# Tuning an antibody Fv against the MsrB domain

Our target is the MsrB domain of peptide methionine sulfoxide reductase MsrA/MsrB from Vibrio cholerae serotype O1.

Here is its sequence: DEQIRAKLTSLQYKVTQRDGTERPFDNEYWDNKEEGIYVDIVSGEPLFSSTDKYDSKTGWPSFTQPLNSSYIVTKDDNSLFYTRTEVRSRFADSHLGHVFNDGPAPTGLRYCMNSAAMRFIPK

And here is our starting Fv, with each chain numbered sequentially: VH: QVQLVQSGAEVKKPGASVKVSCKASGYAFTAFVINWVRQAPGQGLEWMGWILTLIGKTDYAQKVQGRVTMTADTSTSTAYMDLRSLRSDDTAVYYCARSDIRSTSPYFDVWGQGTTVTVSS VL: DIVMTQTPLSLSVTPGQPASISCKSSQSLVNKHGNNVLYWYLQKPGQPPQLLIYEASYRWSGVPDRFSGSGSGTDFTLKISRVEAEDVGIYYCMQTLQMPFTFGQGTKVEIK

A model of the two together, with the target as the first chain:
Amino acid sequence: DEQIRAKLTSLQYKVTQRDGTERPFDNEYWDNKEEGIYVDIVSGEPLFSSTDKYDSKTGWPSFTQPLNSSYIVTKDDNSLFYTRTEVRSRFADSHLGHVFNDGPAPTGLRYCMNSAAMRFIPK
Amino acid sequence: QVQLVQSGAEVKKPGASVKVSCKASGYAFTAFVINWVRQAPGQGLEWMGWILTLIGKTDYAQKVQGRVTMTADTSTSTAYMDLRSLRSDDTAVYYCARSDIRSTSPYFDVWGQGTTVTVSS
Amino acid sequence: DIVMTQTPLSLSVTPGQPASISCKSSQSLVNKHGNNVLYWYLQKPGQPPQLLIYEASYRWSGVPDRFSGSGSGTDFTLKISRVEAEDVGIYYCMQTLQMPFTFGQGTKVEIK
């Protein structure tokens, strides 16, 4: 925990290690349209591709599917509003965000991610 | 520009109903919860309930349970709060405020301008 | 219900001087993730409340750094290092750990 805290900004730590959520429309990648991939901020494991990114109009970066599902873990996450599906990275066990069933075809999925949990690597 | 714009002031008699609207713009309406908060003259803030706009699920504060109905129209991005059987102590400014659906611990980041409801005989 | 108690209920502050507001909850506001579920709002005259501090200590976007929040568990503090005329209004703490969501009574801050 101290090693991770030393490597991350306060916001990155809060999001990945304390399951925090970033502000909508006020985060690094919500409107990023550059080609490339998104990797876990802690481990560098590949998570999402720009080719799966779309504008959900939510103010957070949104993806229709992961780059490679073997780096993604999901689990139930109860909140005051309803049970959500949390998304975590497999190896770093970073909190990444949530996945919803209101995404576009063909997957129908919206992976709603925190920018602070990821680092963008341009093509 | 993210904003919540509420309907205008209302004057009602005891026993009547009032329906306040809250129109959202600048963001994906169904990605956020709408809360309703009221403030009696010279008093503090009192949470009344929320509606999960995505599916219409609601939860109400006990003090207004049975008298309030909160609805949402996703086609117009508008939330409504209908308070029935009005009493003089329902006189207040009524606010809508949003919370993001992903937040485990909700906070109210954008508020409507408020709607004054006066209940007098 | 979680009761939120603010002190003082009213402050008169000389411009440029610090101000401090206490908020105490009837039970711990720490959630299962270790976060303090406590928020500070400012309601300026004639305006809706605006978010200042989220999760006890993090400033919201656009909030001047003279505002700071601290505390954990049941005891929380909002500090204004140098009060300015635009800081006049009523400050509220709020918890959303559990429903019903509850606010403190408010602290009115005035310039003398």

Every structure and binding effect we discuss is computed, and none has been measured.

## Variant 1

We begin with asparagine in place of VH Leu52 and histidine in place of VH Arg102. The computed verdict is probably detrimental. Neither this variant nor the starting design can be placed reliably on the target, so contacts cannot tell us why. The start remains our reference, meaning the best design so far.

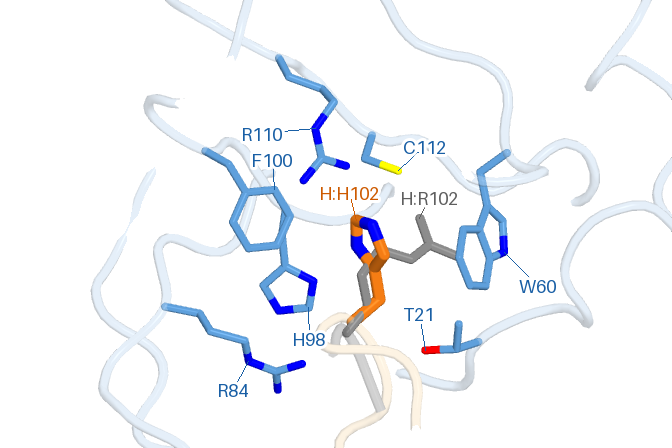
Histidine (orange) in place of VH Arg102 (gray), with target residues including Trp60, His98 and Phe100 in blue. Only one of the repeated predictions is pictured each time, with dashes for its possible hydrogen bonds; the text counts only contacts that most of the models share.

## Variant 2

With threonine in place of VH Arg102, and tyrosine in place of both VL Ser61 and VL Thr96, the Fv is predicted to hold on more loosely than the reference. Again we have no trustworthy complex to interpret, and we keep the start.

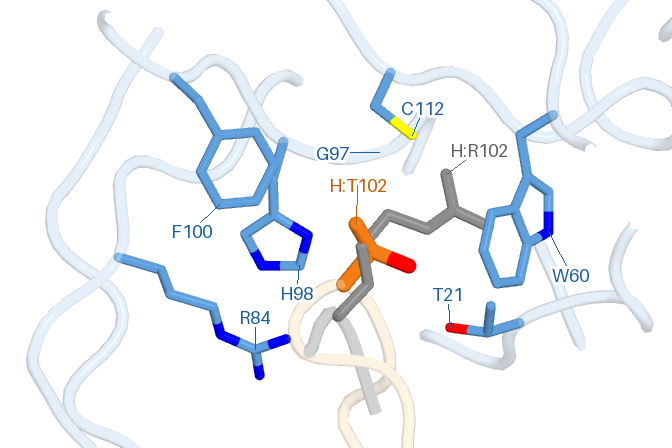
Threonine in place of VH Arg102, with target Thr21, Trp60 and Cys112.

## Variant 3

Now take asparagine in place of VH Ala28, tyrosine in place of VH Asp100 and aspartate in place of VL Tyr54. In the model, the target is engaged better than by the reference.

We also get a credible complex. In CDR-H1, VH Asn28 hydrogen-bonds to the backbone of target Ser56, pairs backbone to backbone with target Lys57 and rests against target Thr58. In CDR-H3, VH Tyr100 lies against the target's Pro24 and Trp60, rings that should suit an aromatic neighbour better than a carboxylate. From the framework, VL Asp54 forms a salt bridge with target Arg23. Any of these could contribute, and all three pass into the new reference.

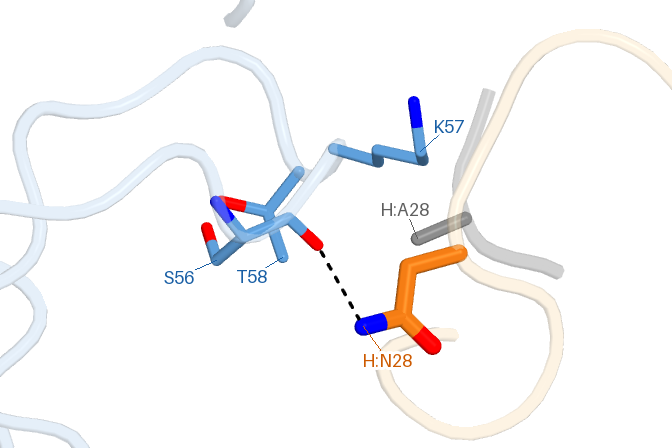
Asparagine in place of VH Ala28, with target Ser56, Lys57 and Thr58.

## Variant 4

The likely effect of tyrosine in place of VH Arg102, on its own, is much weaker predicted binding.

Consider where this CDR-H3 arginine sits. It reaches into a pocket lined by the target's Thr21, Trp60, His98, Phe100 and Cys112, and hydrogen-bonds to target Asn114. With tyrosine, the Fv no longer settles convincingly anywhere. We might infer that a flexible chain fits this pocket better than a rigid ring. We keep the arginine.

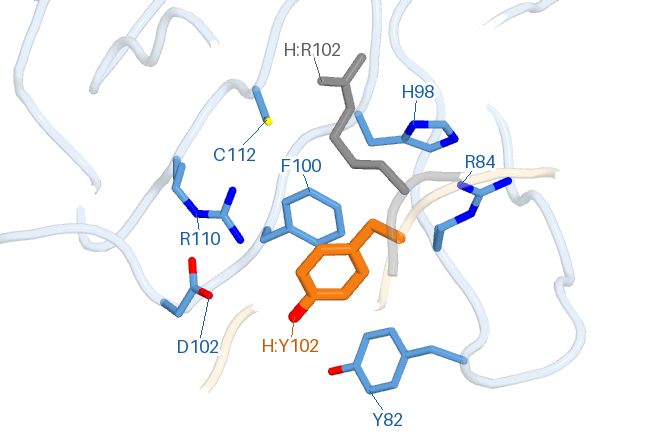
Tyrosine in place of VH Arg102, with target His98, Phe100 and Cys112.

## Variant 5

With tryptophan in place of VH Leu52, asparagine in place of VH Arg102 and tyrosine in place of VH Thr104, we expect the Fv to bind worse.

In CDR-H2, VH Trp52 keeps contact with target Tyr82 and adds target Phe100, while VH Tyr104 gains a hydrogen bond to target Asp77. But the short VH Asn102 leaves much of the pocket untouched, and VH contacts with target Phe81 disappear. Those losses may outweigh the additions. The reference stands.

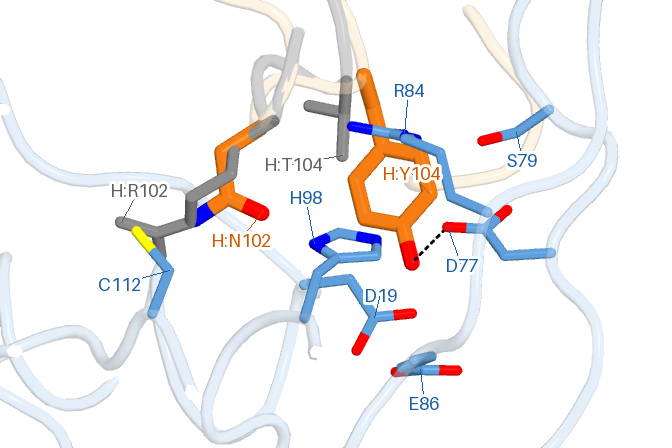
Asparagine in place of VH Arg102 and tyrosine in place of VH Thr104, with target Asp19, Asp77 and His98.

## Variant 6

Next come phenylalanine in place of VH Tyr100, tyrosine in place of VH Arg102 and arginine in place of VL Asn35. The predicted effect on affinity is strongly detrimental. There is no dependable structure to read, though VH Tyr102 is our natural suspect, having done badly alone. We carry none of these forward.

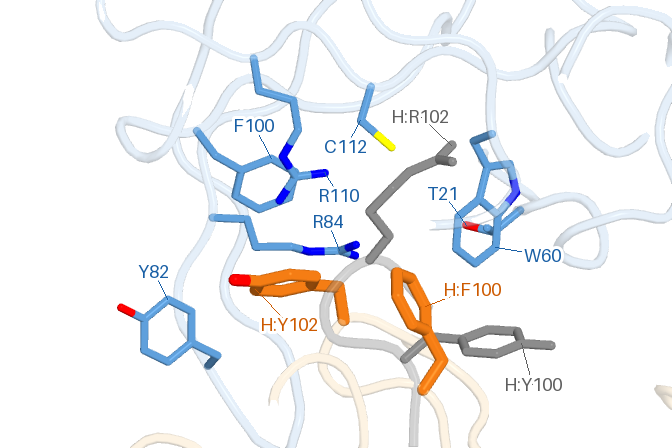
Tyrosine in place of VH Arg102 and phenylalanine in place of VH Tyr100, with target Trp60, Tyr82 and Phe100.

## Variant 7

What about leucine in place of VL Met99? Computation judges it inconsequential. The methionine, in CDR-L3, leans on target Leu80, whereas leucine finds no lasting partner. Meanwhile VH Trp50 picks up that same target residue, which may compensate. Our reference is unchanged.

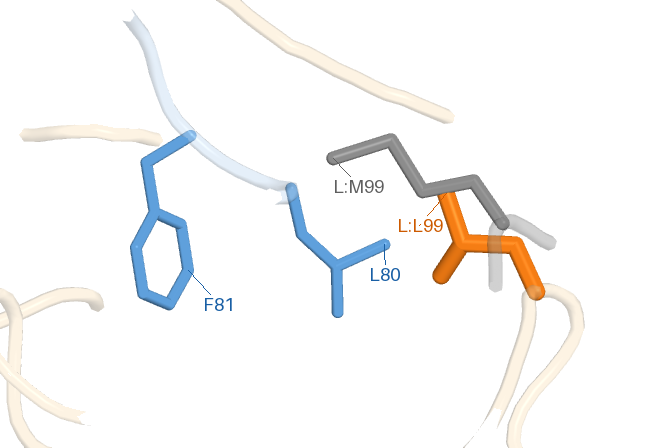
Leucine in place of VL Met99, with target Leu80 and Phe81.

## Variant 8

With glutamate in place of VH Ala31, tyrosine in place of VL Glu55 and aspartate in place of VL Ser61, the modelled grip is far looser than the reference's.

In the reference's CDR-L2, VL Glu55 forms a salt bridge with target Lys14, and VL Ser61 hydrogen-bonds to target Asp26. Tyrosine cannot make that bridge, and aspartate could bring like charges together. These are only guesses, since the variant's placement is uncertain. We set it aside.

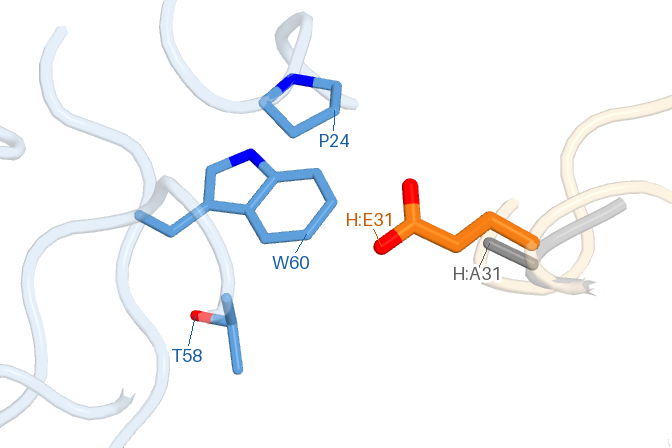
Glutamate in place of VH Ala31, with the old binder laid onto the new pose beside target Pro24, Thr58 and Trp60.

## Variant 9

With leucine in place of VH Phe32 and tryptophan in place of VL His33, the target is predicted to be engaged far better than by the reference.

In CDR-L1, the histidine touches target Asp19. The larger tryptophan spreads across the target's Arg18 and Ser79, hydrogen-bonding to the backbone of the former. VH Leu32, by contrast, gives up the phenylalanine's contact with target Trp60. The whole Fv shifts, and VH Tyr27 now meets the target's Phe25, Lys57 and Thr58. The benefit may come from this reseating as much as from either side chain. Both mutations enter the reference.

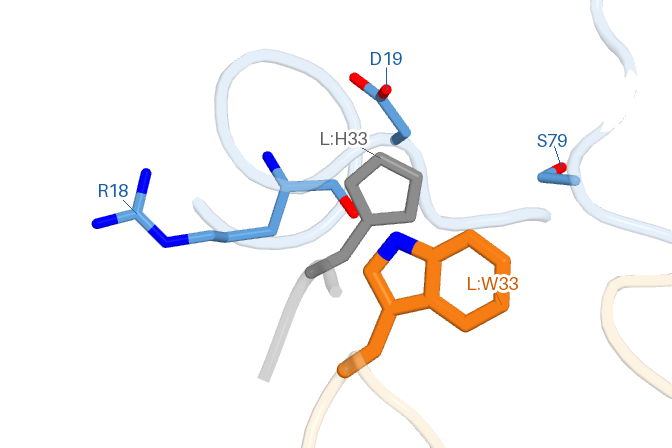
Tryptophan in place of VL His33, with target Arg18, Asp19 and Ser79.

## Variant 10

Here we have leucine in place of VH Asn28, methionine in place of VH Arg102 and histidine in place of VL Trp33. Predicted binding gets neither stronger nor weaker.

VH Leu28 retains the backbone pairing with target Lys57, which needs no particular side chain. VH Met102, long and flexible, still reaches the target's Trp60 and Cys112. VL His33 returns to target Asp19, and the even result cautions us against crediting tryptophan alone for the previous gain. The reference stays.

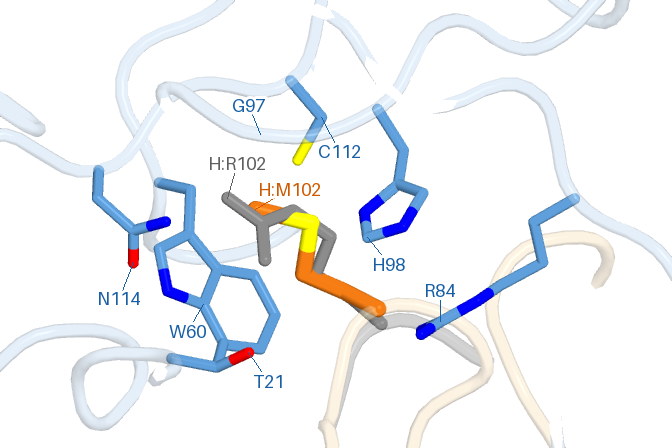
Methionine in place of VH Arg102, with target Thr21, Trp60 and Cys112.

## Variant 11

Given leucine in place of VH Val33, proline in place of VH Thr104 and leucine in place of VL Met99, the Fv is expected to bind about the same.

VH Leu33 makes fuller contact with target Tyr82. VH Pro104 touches target Thr21 but loses the threonine's hydrogen bond there, and VL Leu99 takes over the methionine's contact with target Phe81. These look like modest trades, and we retain the reference.

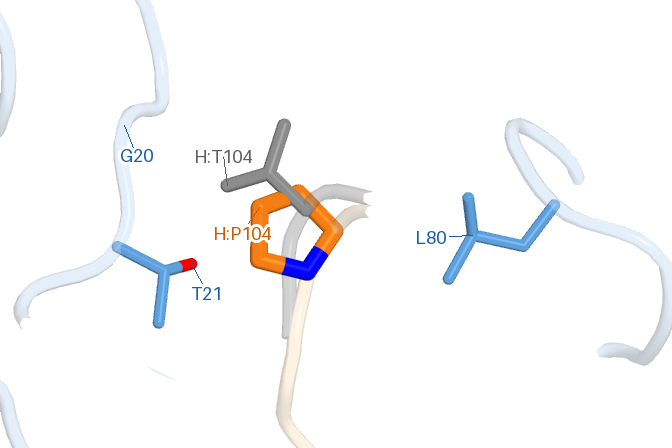
Proline in place of VH Thr104, with target Gly20, Thr21 and Leu80.

## Variant 12

For leucine in place of VH Pro106, the computed effect on affinity is beneficial.

Both residues sit against target Phe81. Leucine may cover that ring more comfortably, and removing proline may let CDR-H3 relax. The loop sheds some backbone hydrogen bonds with the target's Thr21 and Arg84, while VL Trp33 reaches the target's Asp19 and Leu80, and VL Glu55 gains a salt bridge with target Arg23. Whatever the mechanism, here we can credit a single mutation, and it joins the reference.

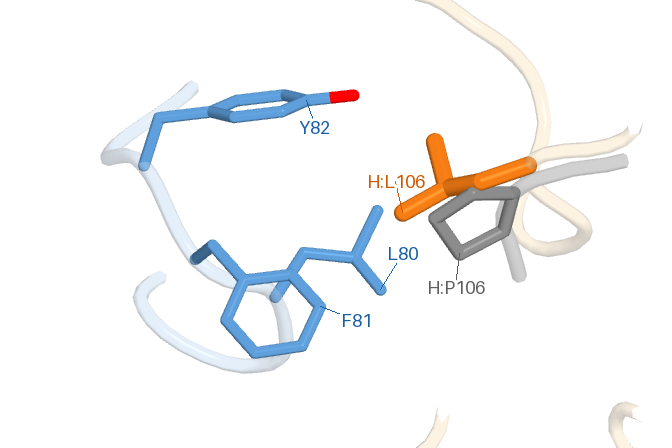
Leucine in place of VH Pro106, with target Leu80, Phe81 and Tyr82.

## Variant 13

Now consider aspartate in place of VH Ala31. The model's verdict is detrimental.

The alanine only grazes the target, whereas aspartate makes a salt bridge with target Arg110. Why doesn't that pay? Elsewhere, VH Ile101 loses its packing and backbone hydrogen bond with target Tyr82, and VH Tyr27 leaves target Lys57. Those losses, plus the cost of stripping water from a charge, may exceed the bridge's worth. We keep alanine.

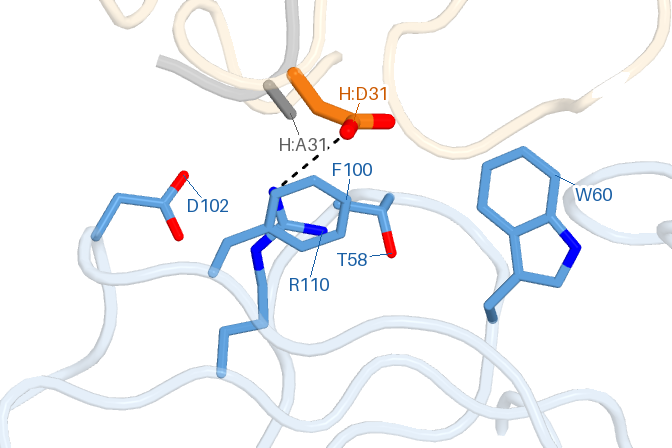
Aspartate in place of VH Ala31, with target Thr58, Asp102 and Arg110.

## Variant 14

After we put tyrosine in place of VH Arg102, aspartate in place of VL Glu55 and alanine in place of VL Met99, the Fv is predicted to hold on far more loosely than the reference.

This time VH Tyr102 occupies the pocket and hydrogen-bonds to the target's Cys112, Met113 and Asn114, though an occupied pocket need not be a comfortable one. The shorter VL Asp55 loses the bridge to target Arg23, and VL Ala99 scarcely reaches target Phe81. Each could share the blame, and none is kept.

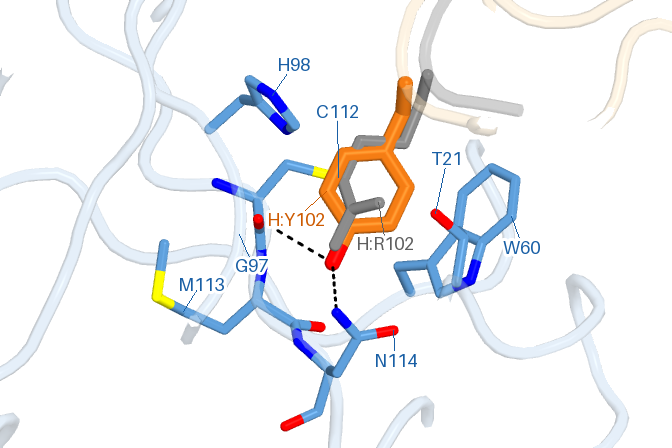
Tyrosine in place of VH Arg102, with target Trp60, Cys112, Met113 and Asn114.

## Variant 15

With serine in place of both VH Thr53 and VH Arg102, and tyrosine in place of VL Trp33, modelled engagement is about as good as the reference's.

VH position 53 has no persistent target contact either way. Little VH Ser102 keeps the backbone hydrogen bond to target Arg84 and still touches the target's Phe100 and Cys112, while VL Tyr33 lies against the target's Asp19 and Ser79. New contacts from VH Ser103 and VH Thr104 may offset the emptier pocket, so length is apparently not essential here. The reference remains.

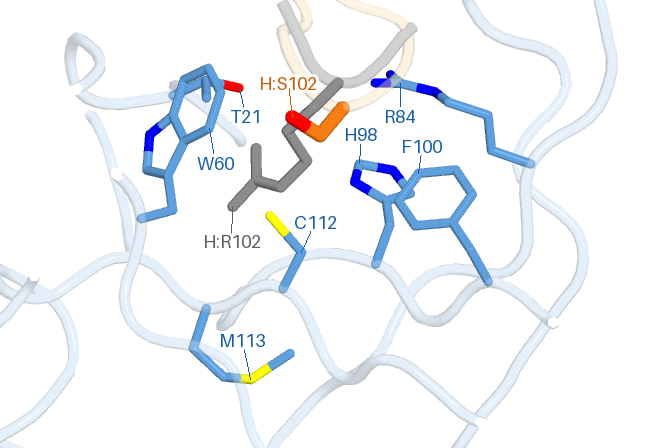
Serine in place of VH Arg102, with target Arg84, Phe100 and Cys112.

## Variant 16

The expected effect of aspartate in place of VH Tyr100, phenylalanine in place of VH Arg102 and tyrosine in place of VL Asp54 is weaker binding.

Two of these restore starting residues: VH Asp100 loses contact with target Pro24, and VL Tyr54 touches target Arg23 without pairing with its charge. VH Phe102 fills the pocket but lacks the arginine's hydrogen bonds to the target's Thr21 and Cys112. We cannot separate these costs, and we stay with the reference.

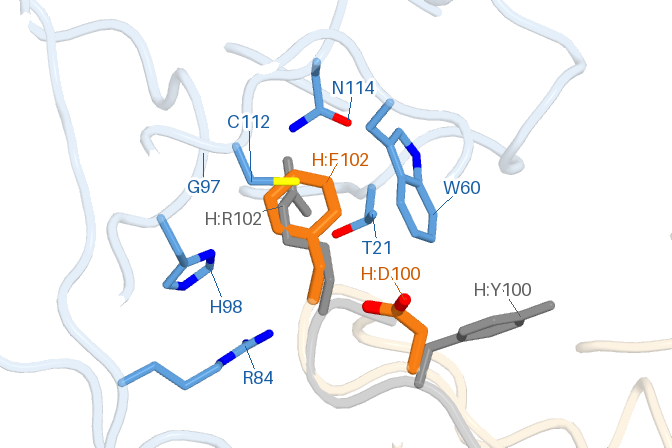
Phenylalanine in place of VH Arg102 and aspartate in place of VH Tyr100, with target Thr21, Trp60 and His98.

## Variant 17

With asparagine in place of VH Arg102, glutamine in place of VH Leu106 and tyrosine in place of VL Trp33, the prediction is that the Fv probably binds worse.

VH Asn102 hydrogen-bonds to target His98, and VL Tyr33 to target Ser79. However, polar VH Gln106 abandons target Phe81, and VL Glu55 loses its bridge to target Arg23. Giving up that hydrophobic contact and charge pair could explain a decline. We keep the reference.

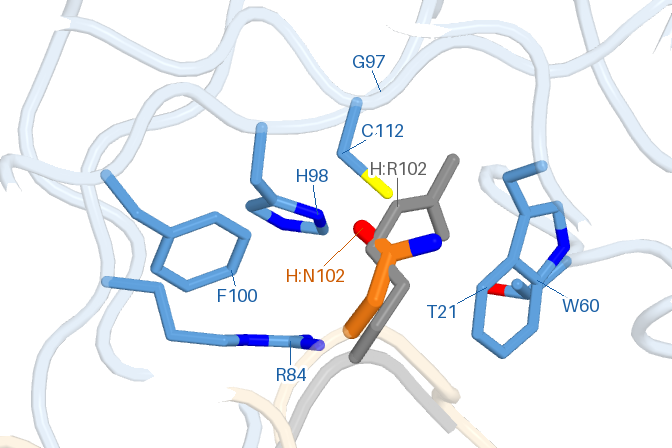
Asparagine in place of VH Arg102, with target Trp60, His98 and Phe100.

## What this target wants

Our best design is variant 12, predicted to bind far better than the start. It carries Asn28, Leu32, Tyr100 and Leu106 in VH, and Trp33 and Asp54 in VL.

Here is its sequence: VH: QVQLVQSGAEVKKPGASVKVSCKASGYNFTALVINWVRQAPGQGLEWMGWILTLIGKTDYAQKVQGRVTMTADTSTSTAYMDLRSLRSDDTAVYYCARSYIRSTSLYFDVWGQGTTVTVSS VL: DIVMTQTPLSLSVTPGQPASISCKSSQSLVNKWGNNVLYWYLQKPGQPPQLLIDEASYRWSGVPDRFSGSGSGTDFTLKISRVEAEDVGIYYCMQTLQMPFTFGQGTKVEIK

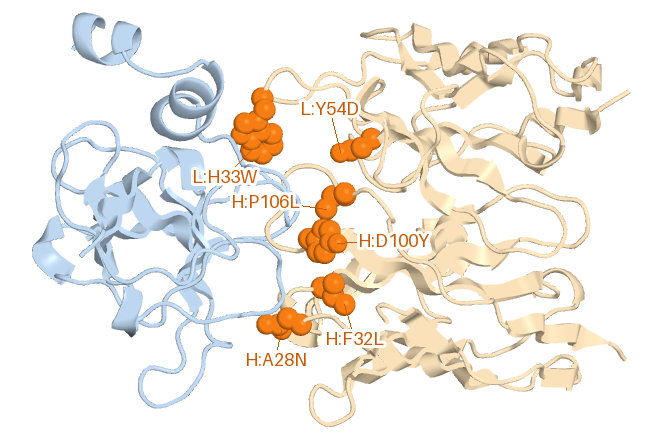
The whole final complex, with the target pale blue, the Fv pale orange and side chains that differ from the start as orange spheres.

The predictions favor an interface built around CDR-H3. VH Tyr100 offers a ring to the target's Pro24 and Trp60, and the backbone of VH Ile101 bonds to the target's Tyr82 and Arg84. VH Arg102 threads into the pocket of target Trp60, His98, Phe100 and Cys112. No variant replacing it comes out ahead, although methionine and serine are tolerated alongside other mutations.

Around that centre, the models favor hydrophobic cover for the target's Leu80, Phe81 and Tyr82. The clearest evidence is for VH Leu106, which is joined by VH Trp50, VH Leu52, VL Trp33, VL Met99 and VL Phe101. They also favor acidic VL Asp54 and VL Glu55 facing target Arg23, and a CDR-H1 whose VH Tyr27 and VH Asn28 hydrogen-bond to the target backbone from Ser56 to Thr58.

What do the predictions tell us to avoid? Above all, tyrosine at VH 102, and then aspartate at VH 31, despite its salt bridge. More tentatively, since these mutations come in groups, they discourage removing or shortening the acids facing target Arg23, and offering small or polar side chains to target Phe81.